Binder mutations at the C-factor interface

Target, C-factor: MSRFSSILITGANRGLGLEFVKQFIKFDPKVDTIIAVCRNPDNAQELQQVSSSTDNVKIIGLDVKDYSKYDQAYEQIEKIVGDKGLDLLINNAGIALRGNLDVVTPQDMLENFEVNAVAPLMFSRKLIPLVKSSKTKVIVNISSELGSIANCSGQMYPYKTSKAALNMVTKCMACDLKKDDITCVALHPGWVVTDMGGPRAHLKVDESISKMIEVIKKIDINSTGSFLSYNGETLPW

Starting binder: SEKQRMESLELVRIAFQQVEEVPDDVIEELTEAFVENSGGLTDEEFERAVDLVFTPLRAMYRGEEPDMSLFAEALEILR

Backbone model:
Amino acid sequence: MSRFSSILITGANRGLGLEFVKQFIKFDPKVDTIIAVCRNPDNAQELQQVSSSTDNVKIIGLDVKDYSKYDQAYEQIEKIVGDKGLDLLINNAGIALRGNLDVVTPQDMLENFEVNAVAPLMFSRKLIPLVKSSKTKVIVNISSELGSIANCSGQMYPYKTSKAALNMVTKCMACDLKKDDITCVALHPGWVVTDMGGPRAHLKVDESISKMIEVIKKIDINSTGSFLSYNGETLPW
Amino acid sequence: SEKQRMESLELVRIAFQQVEEVPDDVIEELTEAFVENSGGLTDEEFERAVDLVFTPLRAMYRGEEPDMSLFAEALEILR
């Protein structure tokens, strides 16, 4: 792969994040370095197995809301990527807390917001020096159509508002980092559940990741500040 | 509604990604049960099954002791 020599993915222990790692490993030409970040590496057995099968995956333990650990994480990442920097940052870590109007709590609202919006901003800010040092300079925030204000159908207050906030974070970052040629996009992975059928298409995890990687390969500074779907279409904010 | 059910299942998928303590075969069993069997449920029964799955996952994410019997209770609703 010619555009991305160094890639970092948060929430890499399972699901979308793990599948990103699995598919980036298969790139030809080989990706120089894939940094897989997860909360509890010792408990991430499948990620550990994937890493041991190749020499280009490094695992870093970090809960993205543990801001006091960011200096240590930065030092580890900097040593891995060196002066070539970080070509691609995928902020995939996130949580989903339920909360319909009658039962939503302030704690669930604040926790969902912290993990899904505050942490992607703060972690991205920490890594900006490494992204600036790279040639490709791409930040992807894994968002959701559920964060679209235009498409909102109500309920699910913690999750929906947290992804709307992430969309605004993405837009702000795109505006502020354009002078540095850093591309920032929000990317919806599609609806990965259900085989009940219907026109709303459902995706398996590997299919979602394959399509998102094709989108990521095509984005550049002209795409910055976009809310994109896995299929390359622009979503309404 | 079908849209709301899809949204709820998407959140379940994300919640499973937050924790390491649930084996993949349990995740697959619950996912299959939702996909295959939820069509016969009222919206209230569906939302109850989703809530039963979310409760132990939230506890695991927060480092609290999960009530694992709630997964079995969800499967009973989905049967």

All complexes described here were modeled, and their binding outcomes were predicted rather than measured.

1. The first design examined K3L and Y61E together, written K3→L/Y61→E. Predicted binding was about the same as for the starting binder, which remained the baseline. Y61, on binder helix 3, had packed against target R39, I95 and E111. Glutamate formed a salt bridge with R39 but lay near the like charge of E111, so attraction and repulsion may have canceled. On helix 1, L3 only grazed target S153, where lysine had packed.

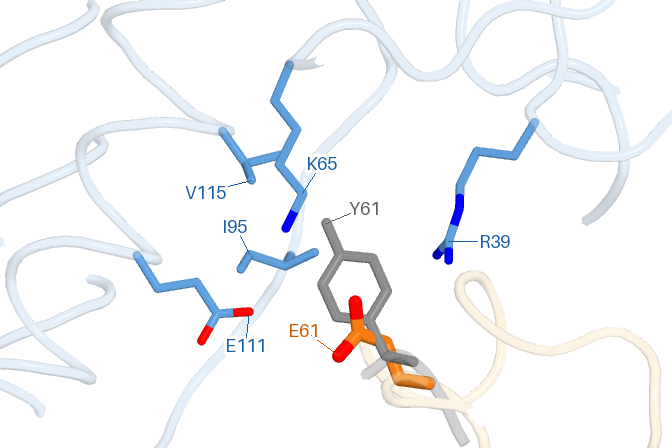
Binder Y61→E, with the old side chain in gray, the new one in orange, and target residues including R39, I95 and E111 in blue. The close-ups each come from a single predicted structure, whose polar contacts are dashed; the text follows the consensus of the predictions, so the two can differ.

2. For the Y61→K variant, the predicted strength of binding shrank. Lysine still lay against target I95, but it lost the tyrosine's other contacts, including a backbone hydrogen bond to target R39. It also placed a positive charge beside that arginine, which probably added to the cost.

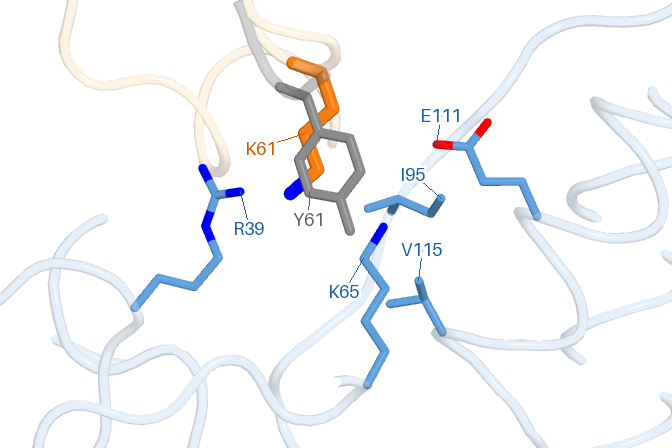
Binder Y61→K with target R39, I95 and E111.

3. Against the target, D25→E made for an essentially unchanged binder in the prediction. Neither acid held a steady target contact from this helix 2 position, so the extra methylene presumably had little to act on.

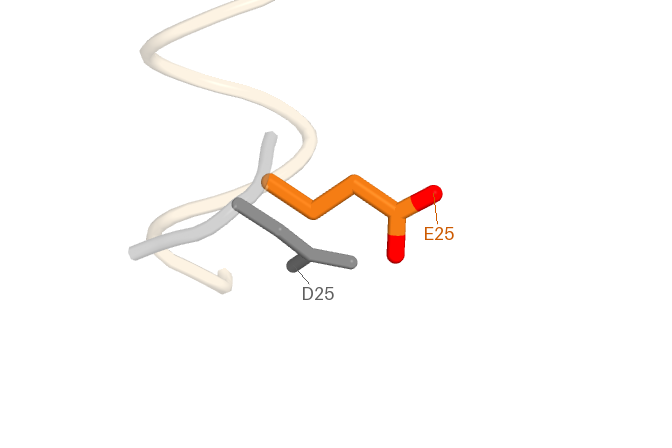
Binder D25→E, with no target residue near enough to be drawn.

4. This design examined I27→L/V50→A. Modeled binding was largely unaffected. On helix 2, L27 only brushed target R14, where isoleucine had packed, while the smaller A50 on helix 3 still reached target R98. Contacts gained elsewhere, including one between binder L11 and target R98, may have balanced the losses.

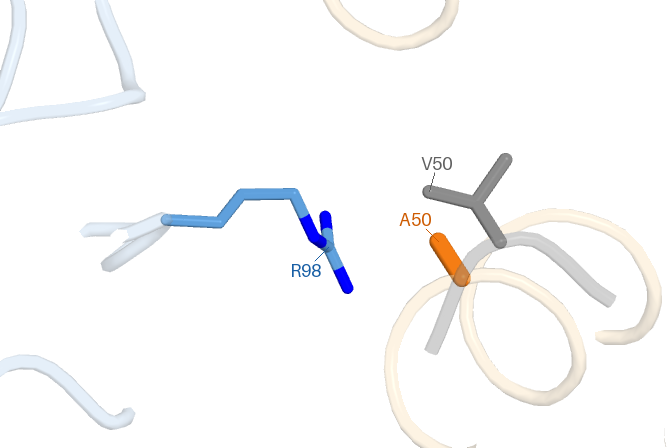
Binder V50→A with target R98.

5. For the E47→Q variant, the computed strength of binding persisted. The salt bridge from this helix 3 residue to target R98 became a hydrogen bond, suggesting that a negative charge was not required here.

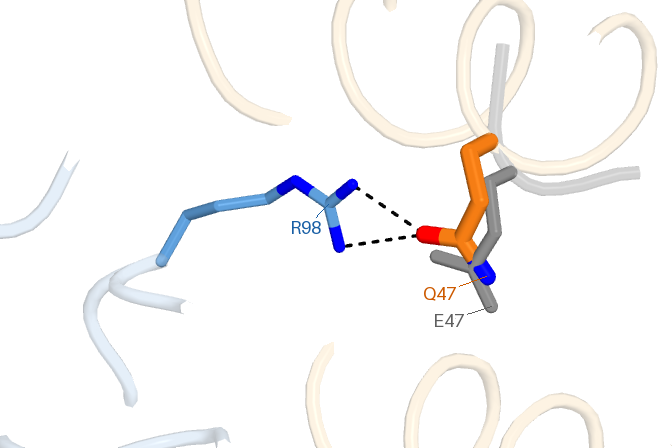
Binder E47→Q with target R98.

6. V22→Q/E47→Y made for a binder predicted to be on a par with the baseline. Loop residue 22 lost its backbone hydrogen bond to target R14, and Y47 scarcely met target R98, the glutamate's salt bridge partner. Both interactions appeared dispensable, although new packing, such as binder L9 against target M196, may have compensated.

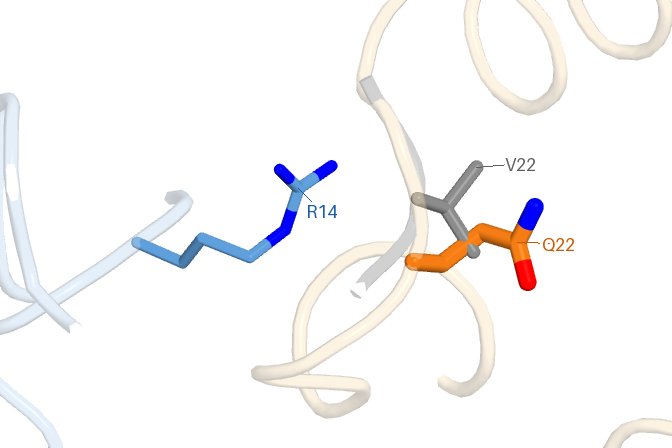
Binder V22→Q with target R14.

7. Here F16→I/V19→L was examined, and it left predicted binding about level. Position 16 on helix 1 and position 19 in the following loop both hydrogen-bonded to target R14 through the backbone. Those bonds survived, which probably explains why other hydrophobic side chains were tolerated.

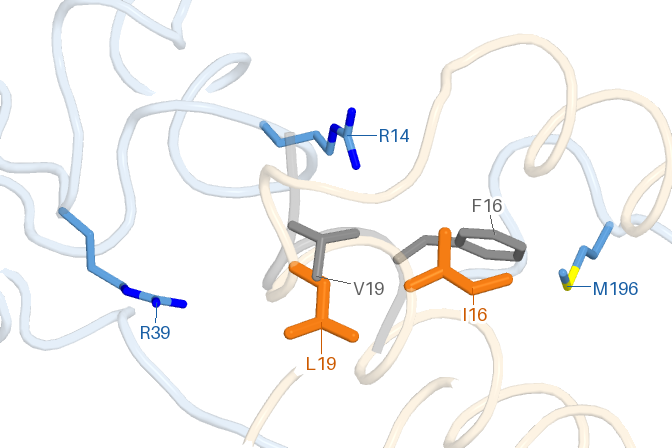
Binder F16→I/V19→L with target R14, R39 and M196.

8. With E47→I, the expected strength of binding held. Isoleucine gave up the salt bridge and made only glancing contact with target R98, while binder L11 gained packing against that arginine. Together with the glutamine and tyrosine variants, this suggested that position 47 contributed little.

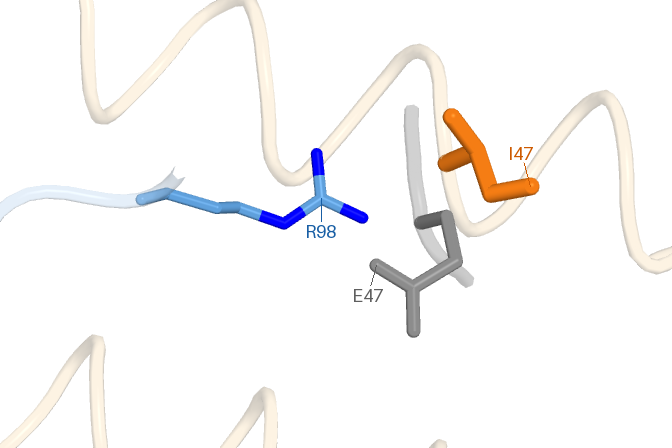
Binder E47→I with target R98.

9. Against the target, I14→K/D51→E made for a far worse predicted binder. I14 on helix 1 had nestled against target I95, A96 and Y159, and D51 on helix 3 had formed a salt bridge with target R98. The variant could not be placed reliably on the target, so its contacts were unknown. Forcing a charge into a hydrophobic site seemed a likelier cause than lengthening an acid, but neither mutation was tested alone.

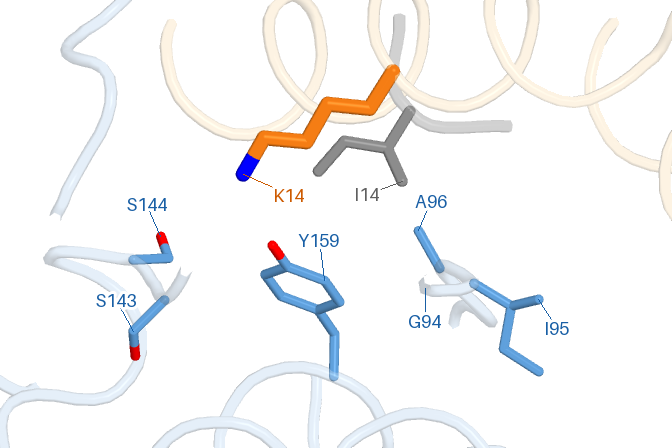
Binder I14→K laid onto the baseline's pose, with target I95, A96 and Y159.

10. This design examined L11→F/R62→P. Predicted binding was greatly diminished. On helix 1, F11 kept the leucine's contacts with target A96, M156 and Y159 and added L97 and R98. P62 lost the arginine's salt bridges to target D108 and E111 and made no lasting contact of its own. Proline, which lacks a backbone NH, may also have disturbed helix 3, or the phenyl ring may have crowded its site. The two mutations' effects could not be separated.

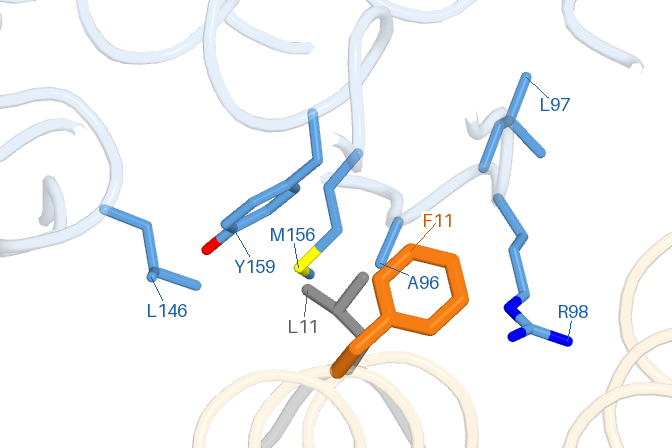
Binder L11→F with target A96, L97, R98, M156 and Y159.

11. For the E7→Y/E20→H variant, modeled binding strength stayed about the same. Y7 on helix 1 kept the packing against target L146, M156 and W191 but lost the hydrogen bond to S153 and the salt bridge to K160. In the loop, H20 lost a hydrogen bond to target N13 and added packing against target A44. The aromatic rings may have made up for the missing polar interactions.

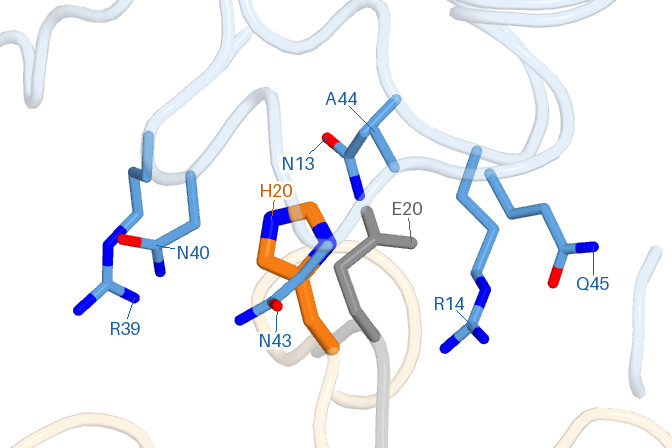
Binder E20→H with target N13, N43 and A44.

12. Against the target, E10→Y made for a better predicted binder and became the baseline. Glutamate at this helix 1 position had packed only against target W191. Tyrosine also reached target L146 and V192 and hydrogen-bonded to the backbone of G190. A ring with a polar tip plausibly suited this hydrophobic patch edged by backbone groups. Nearby, binder Q4 and S8 gained hydrogen bonds to target S153 and R98, respectively.

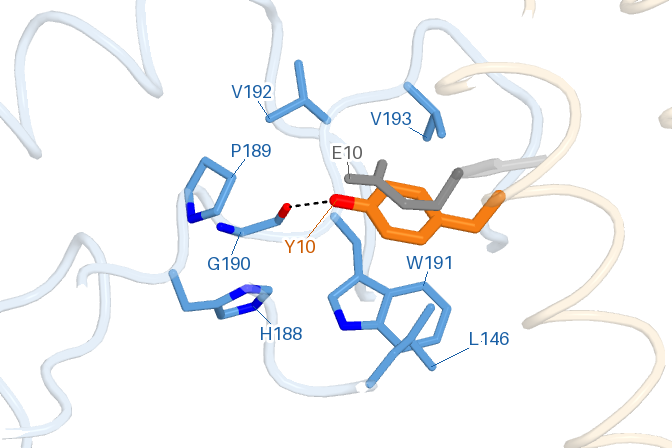
Binder E10→Y with target L146, G190, W191 and V192.

13. Here E7→I/R58→L was examined on the baseline carrying Y10. Computed binding was diminished. I7 kept the packing against target L146, M156 and W191 but lost the polar links to S153 and K160. On helix 3, L58 lost the salt bridge to target D108 and hardly reached L97, and the binder shifted on the target. Design 11 had tolerated the same polar losses at position 7, so the cause may have been the removal of R58 or the branched shape of isoleucine.

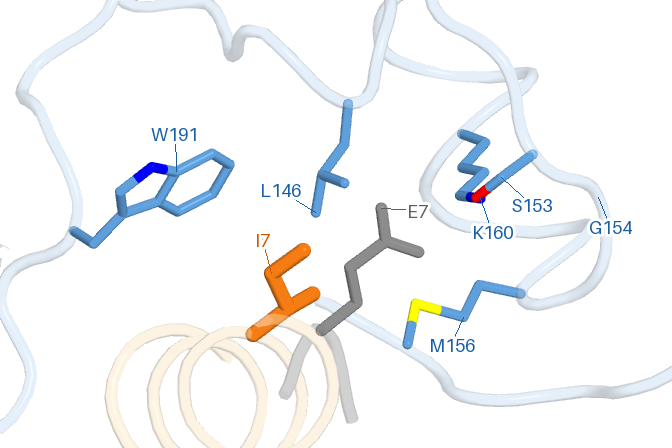
Binder E7→I with target L146, S153, M156, K160 and W191.

14. For the L11→E variant, the predicted strength of binding fell. Glutamate stayed against target A96, R98 and M156 and formed a salt bridge with R98, but it lost the leucine's contact with target Y159. The new ion pair probably did not repay the cost of stripping water from a carboxylate in a largely hydrophobic site.

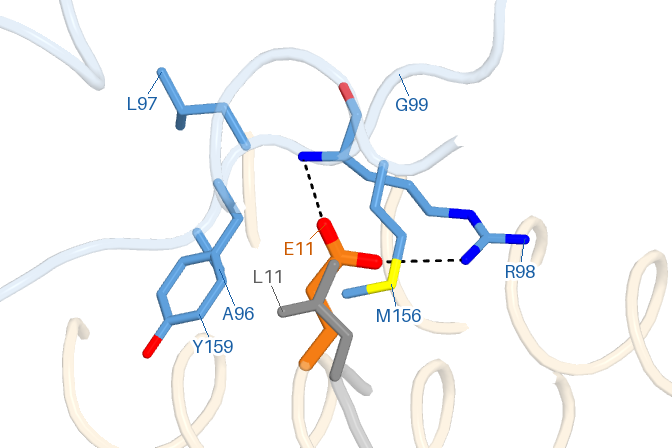
Binder L11→E with target A96, R98, M156 and Y159.

15. V35→S made for a worse binder in the prediction. Valine on helix 2 had only skimmed target M196, and serine made equally faint contact with target G198 and R200, so the local contacts did not explain the result. An indirect effect was possible, as binder R58 lost its salt bridge to target D108.

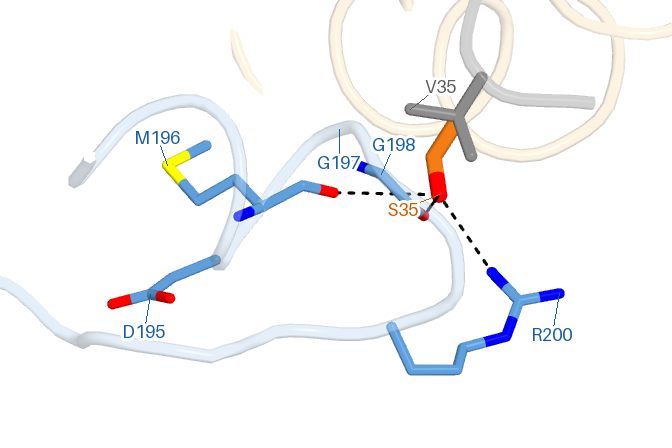
Binder V35→S with target M196, G198 and R200.

16. This design examined F16→L/Y61→V. Predicted binding was enhanced, and both mutations joined Y10 in the baseline. Binder residue 16 made only marginal contact with target R14 before and after. V61 kept the packing that tyrosine had made against target I95 and L97 in the baseline, but lost its contacts with target A96, where binder A15 now packed. A compact hydrophobic residue may have let the helices settle better, although the gain could not be assigned to either mutation alone.

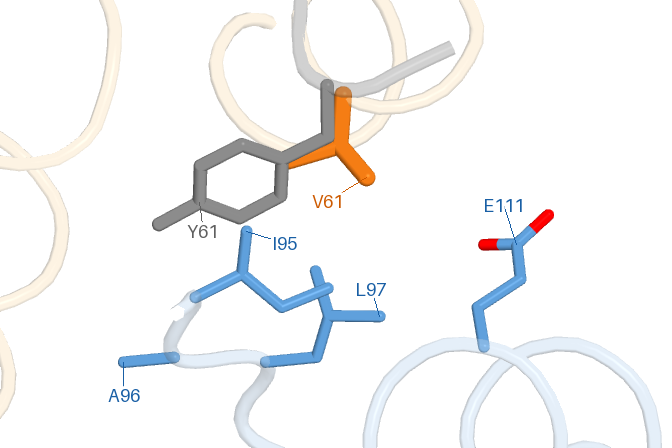
Binder Y61→V with target I95, A96, L97 and E111.

17. For the L9→I/E32→Y variant, the modeled strength of binding grew, and both mutations were kept. On helix 1, isoleucine just brushed target V193, as leucine had. On helix 2, E32 had made only light contact with target T194 and M196, whereas Y32 packed against M196. Aromatic rings pair well with methionine, making this the more plausible source of the gain, though it was not tested separately.

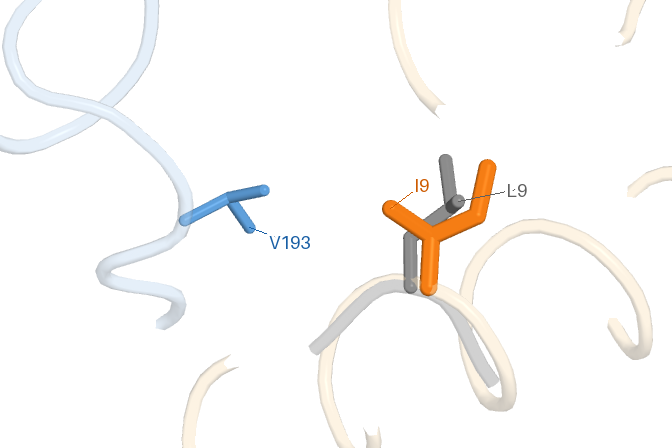
Binder L9→I with target V193.

Design 17 was the best overall. It carried L9→I/E10→Y/F16→L/E32→Y/Y61→V and was predicted to bind far better than the starting binder, with a confidently modeled interface.

Final binder: SEKQRMESIYLVRIALQQVEEVPDDVIEELTYAFVENSGGLTDEEFERAVDLVFTPLRAMVRGEEPDMSLFAEALEILR

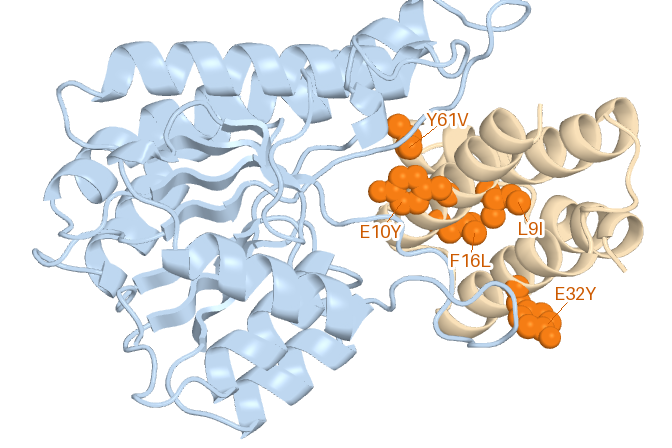
The whole final complex, with the target in pale blue, the binder in pale orange and the side chains that differ from the start as orange spheres.

The predictions favored a binder whose helix 1 presented hydrophobic side chains to target A96, L146, M156, Y159 and W191. Tyrosine at binder position 10, which combined packing with a hydrogen bond to the target backbone, gave the only gain traced to a single mutation. L11 and I14 supplied the neighboring aliphatic contacts, and position 7 accepted glutamate or, in a paired change, tyrosine. Further out, the favored designs placed valine at 61 against target I95 and L97 and an aromatic ring at 32 against target M196, each supported only by a double mutation. They also kept binder R58 and R62 facing the acidic patch of target D108 and E111.

The predictions disfavored glutamate at binder position 11, lysine at 61 and serine at 35. Lysine at 14, phenylalanine at 11, proline at 62, isoleucine at 7 and leucine at 58 were also suspect, though each appeared only in a pair. Positions 25 and 47 were tolerant, as were conservative changes at 16, 19, 27 and 50. Overall, the modeled target rewarded well-fitted nonpolar packing more than an added salt bridge.